# Mutating a minibinder against a Marinomonas RES domain protein

The starting design was an 87-residue minibinder directed at a RES domain protein from Marinomonas.

Target sequence: MKLFRLCRTEFADTAFDGYGARTYGGRWNPKGSSCVYLGESKSVCLLETVVHLHDASALDQFAMLSIEVPDDLILKFPEDALPKSWQAYPAPQELADLGAEWLDSQASLILLVPSVISGDYCALLNPNHPRCKEFTSLAQREAFRIDQRLVQKV

Starting binder sequence: SKKPKQRYSAPQFEFMFRLLDRLARKGEISQEKLLKQFVKMTKSAAEVTEEFLDAYYEAKEIMVTRYPSLKEQTERKGEEALEEAMQ

Predicted structure:
């Protein structure tokens, strides 16, 4: 499965280390746990990033990376077993606890979870998984260009 | 792009079952939904190894002990799913 990560170009060499999520926490990981957030498509990555940018013109400083992960290292969370409040804002602690349990288990490299923004899938990557570097070391730079009409304000 | 068809190794089955069992105990999902997922994951074994059989019978024992109202369904549907996975 091909998965995508949008990150600042200057940090492309550390795009898969999970430092940001470990430092600040995320919807699916507590502070102190290293985790990397990927999207199933370039569009998912863009939407997840743009909603947090103060100025969308900053996207010129971003790079799109891709990795290929074999199916036997991917778990999909069952859609009909999501916690009742999984779409809530702020994120319910149950989601971060679920992510921490998955990270600690090392049962897979990837956990597929739905995006609250797009309804498409995001992917959690465990940077501490024994096989992580096998795939992240082969990361490819993707062609990525944003039309100025998408980032211009009236 | 093509999404993978989910298959479960023994460690993946064990992790997912224990997670779903915990959610059912907390009332986040129903016991019937836990049974449905147990059956689905058993049918979707990546390979029916000795390690997978150990994980399956351990999960089945948890199911029949903790959710006795589901015992008959767990035993019947679990064995049907396991037989299907072995073919």
């Amino acid at each position: 499965m091909k998965l995508f990560r949008l990150c600042r170009t200057e940090f492309a060499d550390t795009a898969f280390d999970g430092y940001g999520a470990r430092t600040y926490g995320g919807r699916w990981n507590p502070k102190g746990s290293s985790c990397v957030y990927l999207g199933e498509s370039k569009s998912v990555c863009l939407l997840e990033t743009v909603v947090h940018l103060h100025d969308a013109s900053a996207l010129d400083q971003f790079a799109m990376l891709s990795i290929e992960v074999p199916d036997d290292l991917i778990l999909k969370f069952p859609e009909d077993a999501l916690p009742k409040s999984w779409q809530a804002y702020p994120a319910p602690q149950e989601l971060a606890d679920l992510g921490a349990e998955w990270l600690d288990s090392q049962a897979s490299l990837i956990l597929l979870v739905p995006s609250v923004i797009s309804g498409d899938y995001c992917a959690l990557l465990n940077p501490n998984h024994p096989r992580c570097k096998e795939f992240t070391s082969l990361a490819q730079r993707e062609a990525f260009r944003i039309d100025q009409r998408l980032v211009q304000k009236v | 792009s093509k999404k993978p068809k989910q298959r479960y190794s023994a460690p993946q089955f064990e992790f997912m079952f224990r997670l779903l069992d915990r959610l059912a105990r907390k009332g986040e999902i129903s016991q019937e939904k836990l049974l449905k997922q147990f059956v689905k994951m058993t049918k979707s074994a990546a390979e029916v190894t000795e390690e997978f059989l150990d994980a399956y019978y351990e999960a089945k024992e948890i199911m029949v002990t903790r959710y006795p109202s589901l015992k008959e369904q767990t035993e019947r549907k679990g064995e049907e799913a396991l037989e299907e996975a072995m073919q």

All structures and effects on binding were computed, not measured.

The binder's N-terminal loop lay along a target strand, where its Q6 hydrogen-bonded to the backbone of target I74 and K76. From the binder's first helix, F15, M16 and L19 covered a hydrophobic patch that included target L75, F77, L98 and W102. Binder R22 and K36 formed salt bridges with target E101 and D80, respectively.

Each variant was built on the best design so far, called the current lead, and compared with it. Mutated positions are always the binder's.

## Q to F at position 6

Changing Q to F at position 6 left predicted binding about the same, and the starting design remained the lead. The loop lost glutamine's hydrogen bonds, while the new ring rested against target D71, I74, K76 and L112. The added packing may have offset the loss.

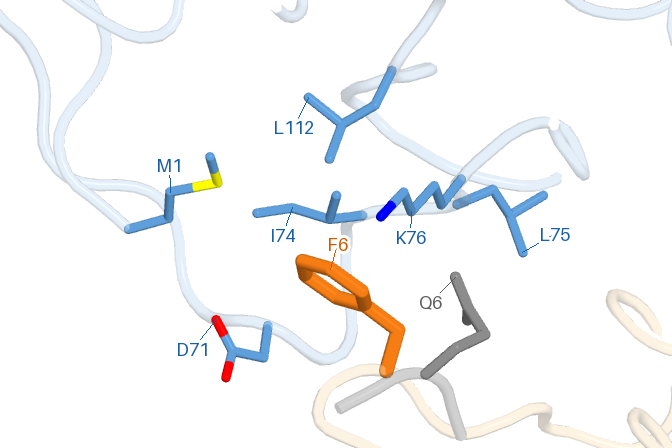
Q to F at position 6, with the old side chain gray, the new one orange and target residues, including I74 and K76, blue. Dashes in these pictures mark polar contacts in a single prediction; a bond that most other predictions lack is treated as absent in the text.

## Y to R at position 8, L to F at position 23

With Y to R at position 8 and L to F at position 23, predicted binding was far weaker. Binder Y8 had rested on target L75, and L23 had grazed target F77 and A81. The variant could not be placed reliably, so its contacts offered no explanation.

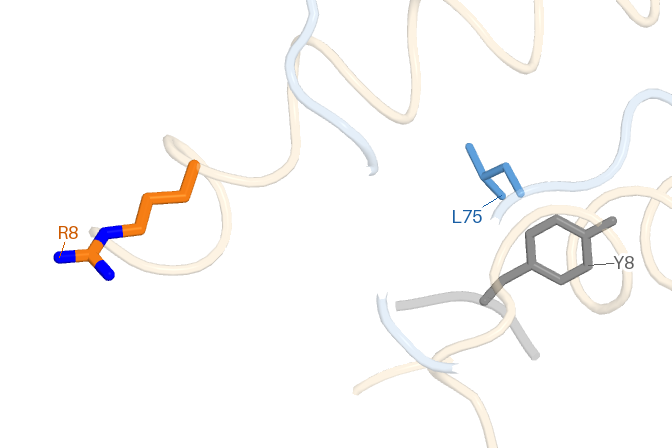
Y to R at position 8 near target L75, with the variant overlaid on the earlier pose.

## I to K at position 29, K to R at position 33

Combining I to K at position 29 with K to R at position 33 barely moved computed binding, and neither was kept. Position 29 traded packing on target A81 for a hydrogen bond to the backbone of target D80, while R33 formed a salt bridge with that aspartate.

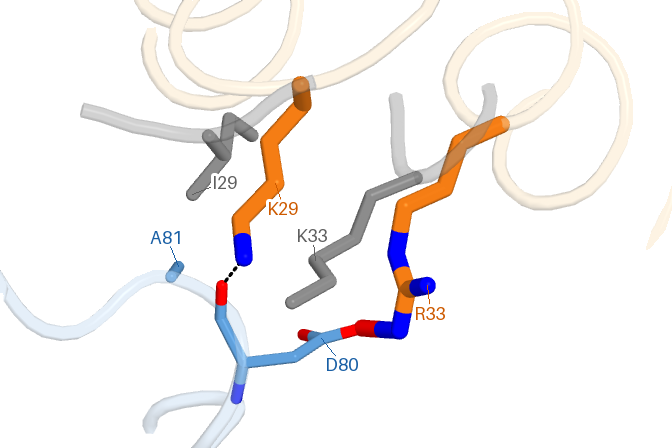
I to K at position 29 and K to R at position 33, beside target D80 and A81.

## L to K at position 20, E to Y at position 28

The modelled interface deteriorated with L to K at position 20 and E to Y at position 28. K20 gained a salt bridge to target D80, but Y28 found no stable partner, and binder positions 27 and 28 both lost hydrogen bonds to target K84. Either mutation could have been responsible.

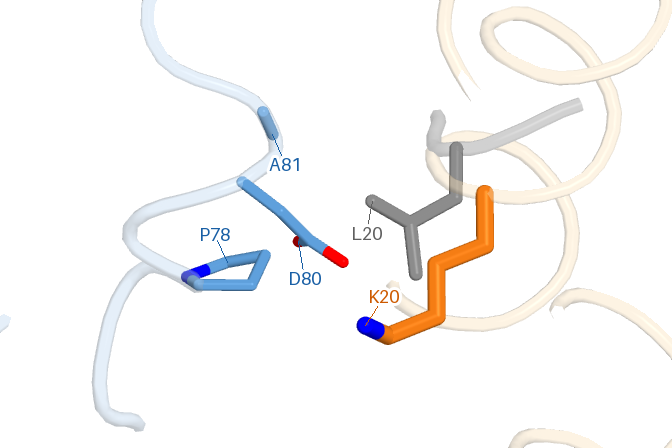
L to K at position 20, near target P78, D80 and A81.

## F to R at position 15

Predicted binding was essentially unchanged by F to R at position 15, so the lead stayed. Phenylalanine had touched target L75, E101, W102, S105 and A107. In a shifted pose, arginine kept the L75 contact and hydrogen-bonded to the backbone of target D72, perhaps compensating for the missing ring.

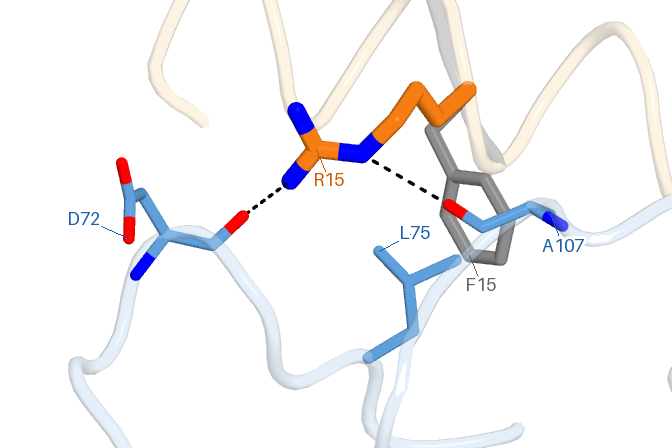
F to R at position 15 near target D72, L75 and A107, with the old binder overlaid on the new pose.

## F to W at position 15

The variant with F to W at position 15 was predicted to bind worse. Tryptophan kept most of phenylalanine's partners, losing target E101 and reaching target L111. The bulkier ring may have fitted less comfortably, though the contacts showed no clear cause.

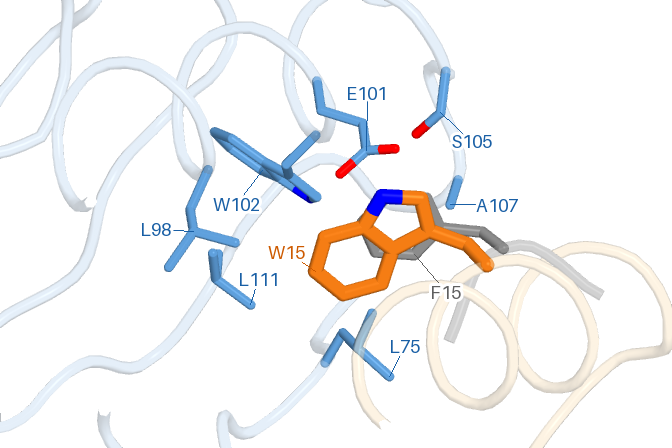
F to W at position 15, among target L75, E101, W102 and L111.

## L to M at position 19, L to I at position 23

Computed binding went up with L to M at position 19 and L to I at position 23, and this variant became the current lead. M19 retained target F77 and L98 and also reached E101. Where leucine had only brushed the surface, I23 settled against target F77 and P83.

Nearby, binder R18 gained a salt bridge to target E101, and binder L20 met target F77. Flexible methionine and branched isoleucine may together have seated the helix more snugly.

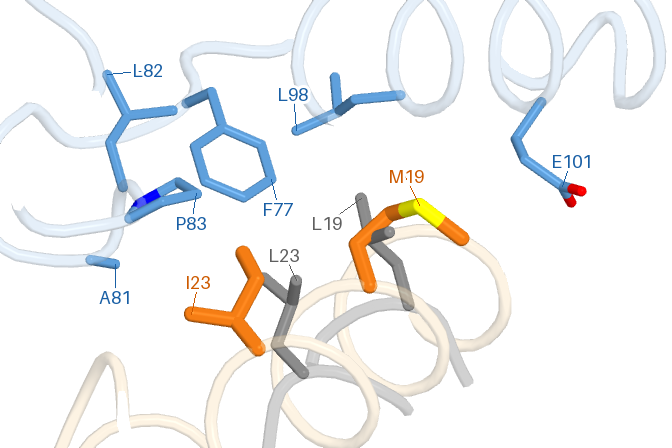
L to M at position 19 and L to I at position 23, with target F77, P83, L98 and E101.

## K to M at position 33

Changing K to M at position 33 made little difference to predicted binding and was not carried forward. Methionine still lay against target D80 but could not form lysine's salt bridge. That pairing apparently added little, as is common when water competes for surface charges.

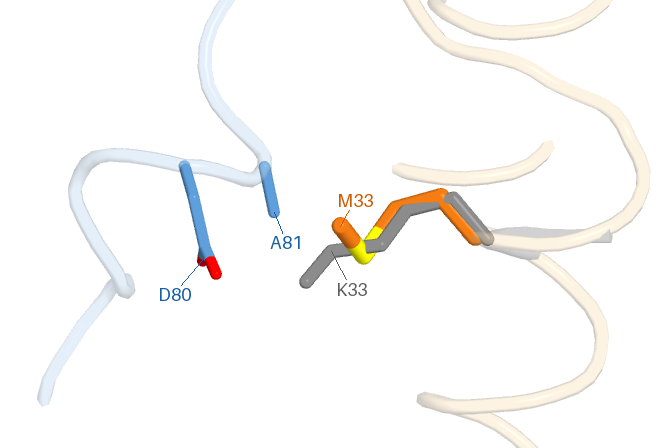
K to M at position 33, beside target D80 and A81.

## L to A at position 20

Computed binding dropped sharply after L to A at position 20. Leucine had touched target F77 and A81, whereas alanine made no lasting contact. Binder I23 also lost target F77, and binder I29 lost target A81, suggesting that leucine's bulk supported its neighbours' packing.

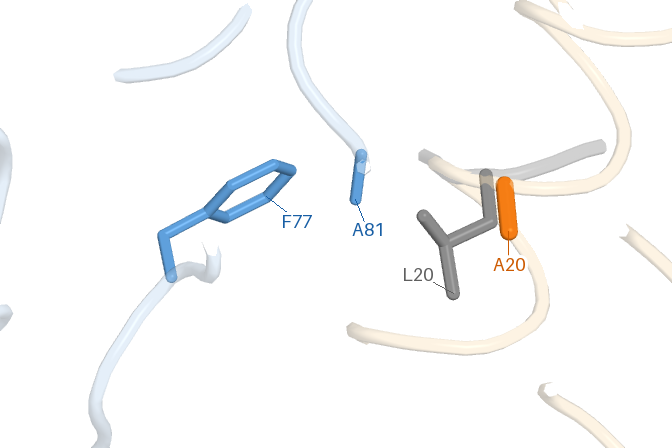
L to A at position 20, facing target F77 and A81.

## P to A at position 11, E to I at position 28

Together, P to A at position 11 and E to I at position 28 reduced predicted binding. A11 scarcely reached target A107, where proline had packed. I28 still touched target P83, but its nonpolar side chain could not hydrogen-bond to the backbone of target K84. The two effects could not be separated.

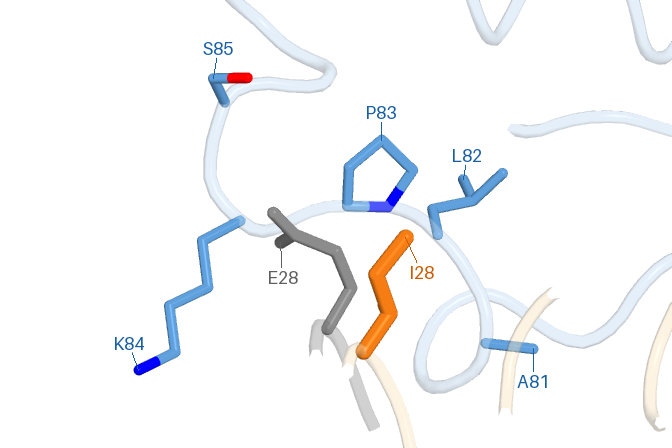
E to I at position 28, near target P83 and K84.

## P to H at position 4

The modelled interface improved with P to H at position 4, which joined M19 and I23 in the current lead. Proline had made no persistent contact in the preceding lead. Histidine nestled among target M1, D71, I74 and L112 and hydrogen-bonded to the I74 backbone. A ring that both packs and hydrogen-bonds probably suited this partly polar site.

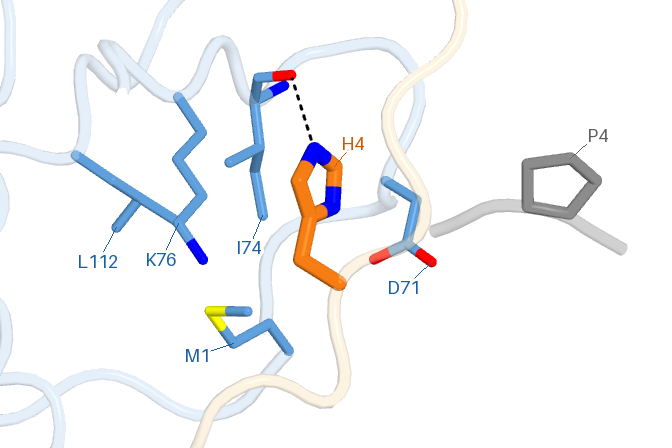
P to H at position 4 among target M1, D71, I74 and L112, with the old binder overlaid on the new pose.

## R to P at position 22, K to A at position 26

The variant carrying R to P at position 22 and K to A at position 26 was predicted to bind far worse. The original residues had formed salt bridges with target E101 and E94, respectively. No trustworthy pose emerged, but lost charge pairing and a helix disrupted by proline were both plausible causes.

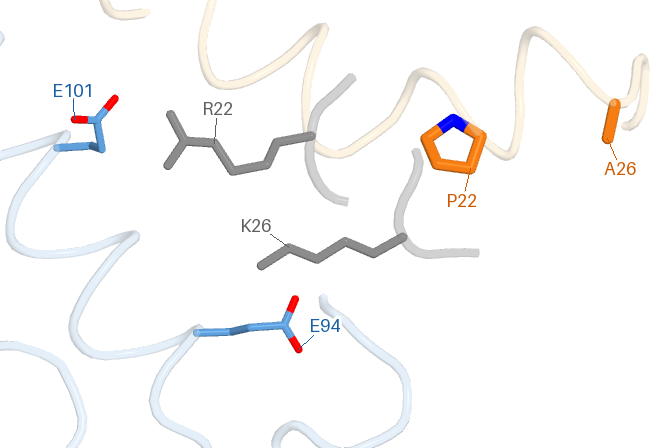
R to P at position 22 and K to A at position 26, overlaid on the earlier pose near target E94 and E101.

## H to F at position 4, Q to M at position 12

Predicted binding was much weaker with H to F at position 4 and Q to M at position 12. The pose shifted, and F4 held none of histidine's contacts. M12 still touched target L75 and A107 but lacked glutamine's hydrogen bonds to the backbone of target D72 and A107. Both positions may have served as polar anchors.

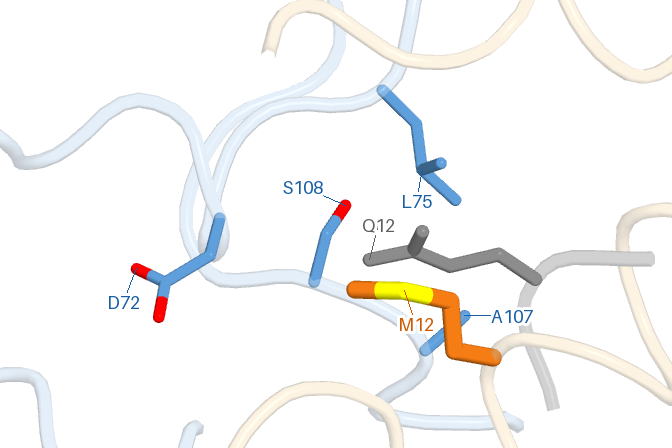
Q to M at position 12, with target D72, L75 and A107.

## H to Y at position 4, Q to R at position 12

Computed binding went down with H to Y at position 4 and Q to R at position 12. Again the binder shifted and position 4 disengaged. R12 hydrogen-bonded to the backbone of target D72 and I74 but lost A107, leaving it unclear which mutation cost more.

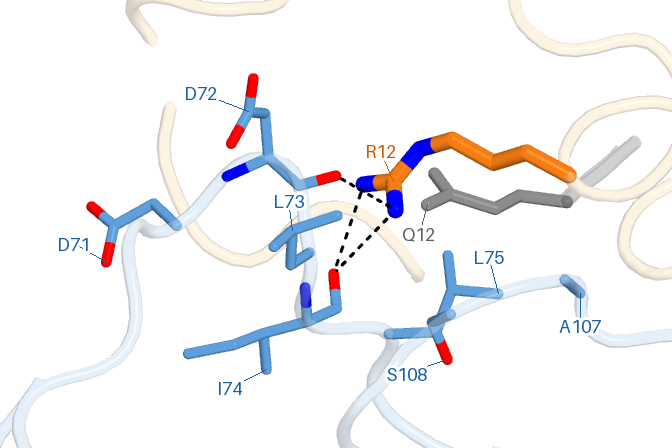
Q to R at position 12, with target D72, I74, L75 and A107.

## R to Y at position 18

Changing R to Y at position 18 greatly reduced predicted binding. Tyrosine merely leaned on target E101, where arginine had formed a salt bridge, and the binder adopted a different pose. The charge pair may have helped orient the helix.

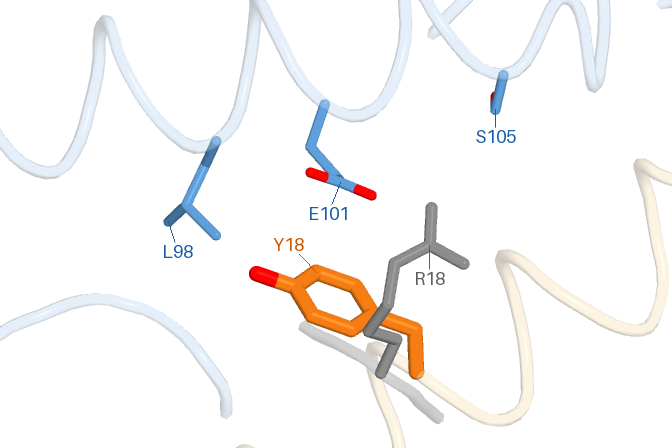
R to Y at position 18, near target L98, E101 and S105.

## Q to I at position 6

The modelled interface deteriorated severely with Q to I at position 6. Isoleucine touched target I74, L75 and K76 without glutamine's hydrogen bonds, and binder H4 lost its own bond to I74. Phenylalanine had been tolerated here before H4 was present, so either side-chain shape or the altered loop could explain the difference.

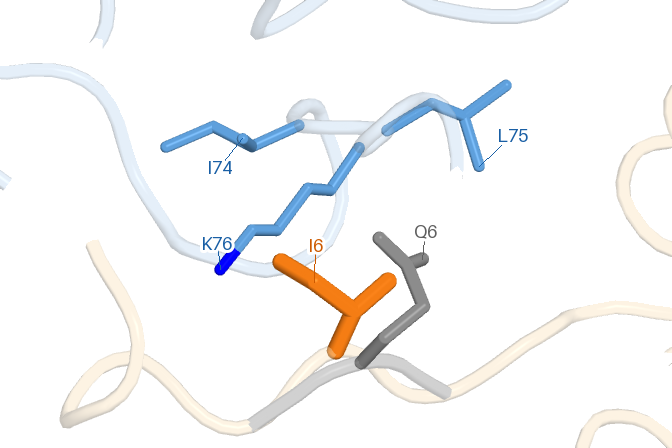
Q to I at position 6, along target I74, L75 and K76.

## M to L at position 19

Reverting M to L at position 19 weakened predicted binding. Leucine kept target F77 and L98 but no longer reached E101. This single change supported a contribution from methionine itself, possibly through its longer reach; isoleucine at position 23 was never tested alone.

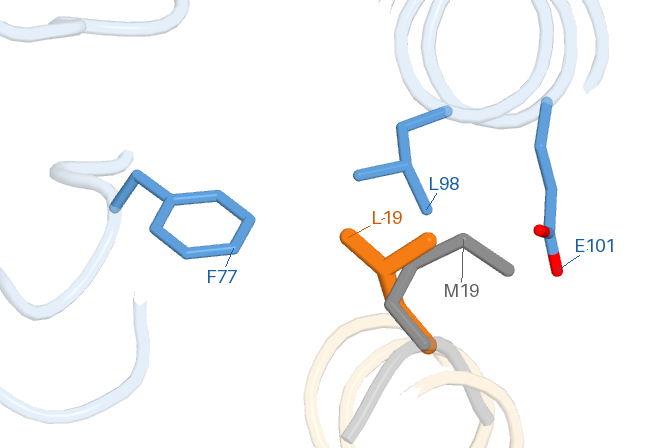
M to L at position 19, with target F77, L98 and E101.

## The final design

The best design carried P to H at position 4, L to M at position 19 and L to I at position 23. It was predicted to bind far better than the start, with a confidently modelled interface.

Final binder sequence: SKKHKQRYSAPQFEFMFRMLDRIARKGEISQEKLLKQFVKMTKSAAEVTEEFLDAYYEAKEIMVTRYPSLKEQTERKGEEALEEAMQ

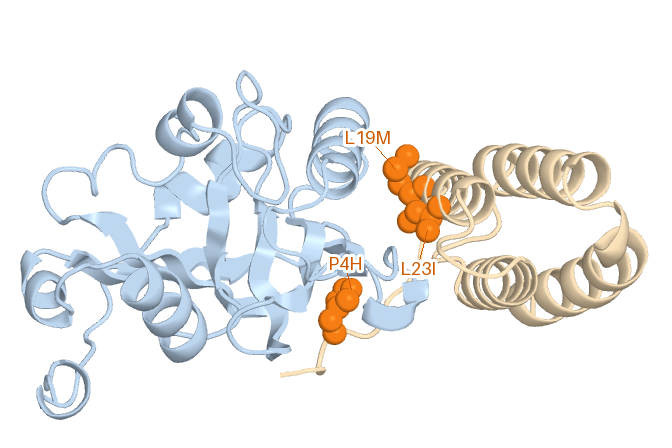
The final complex, with the target pale blue, the binder pale orange and the mutated side chains as orange spheres.

## What this target wants from a binder

Along the target backbone from D72 to K76, the predictions favored side chains that both pack and hydrogen-bond: binder H4, Q6 and Q12. Around target F77, they favored substantial aliphatic residues: binder M19, L20 and I23. Position 15 accepted phenylalanine or arginine more readily than tryptophan.

Target E101 and E94 were matched by positive charges at binder R18, R22 and K26, with the clearest evidence for R18. The charge at binder position 33 appeared dispensable.

The predictions argued most strongly against alanine at position 20, tyrosine at 18 and isoleucine at 6. Paired mutations also suggested caution about placing proline midway along the first helix or replacing binder H4, Y8, Q12 or E28.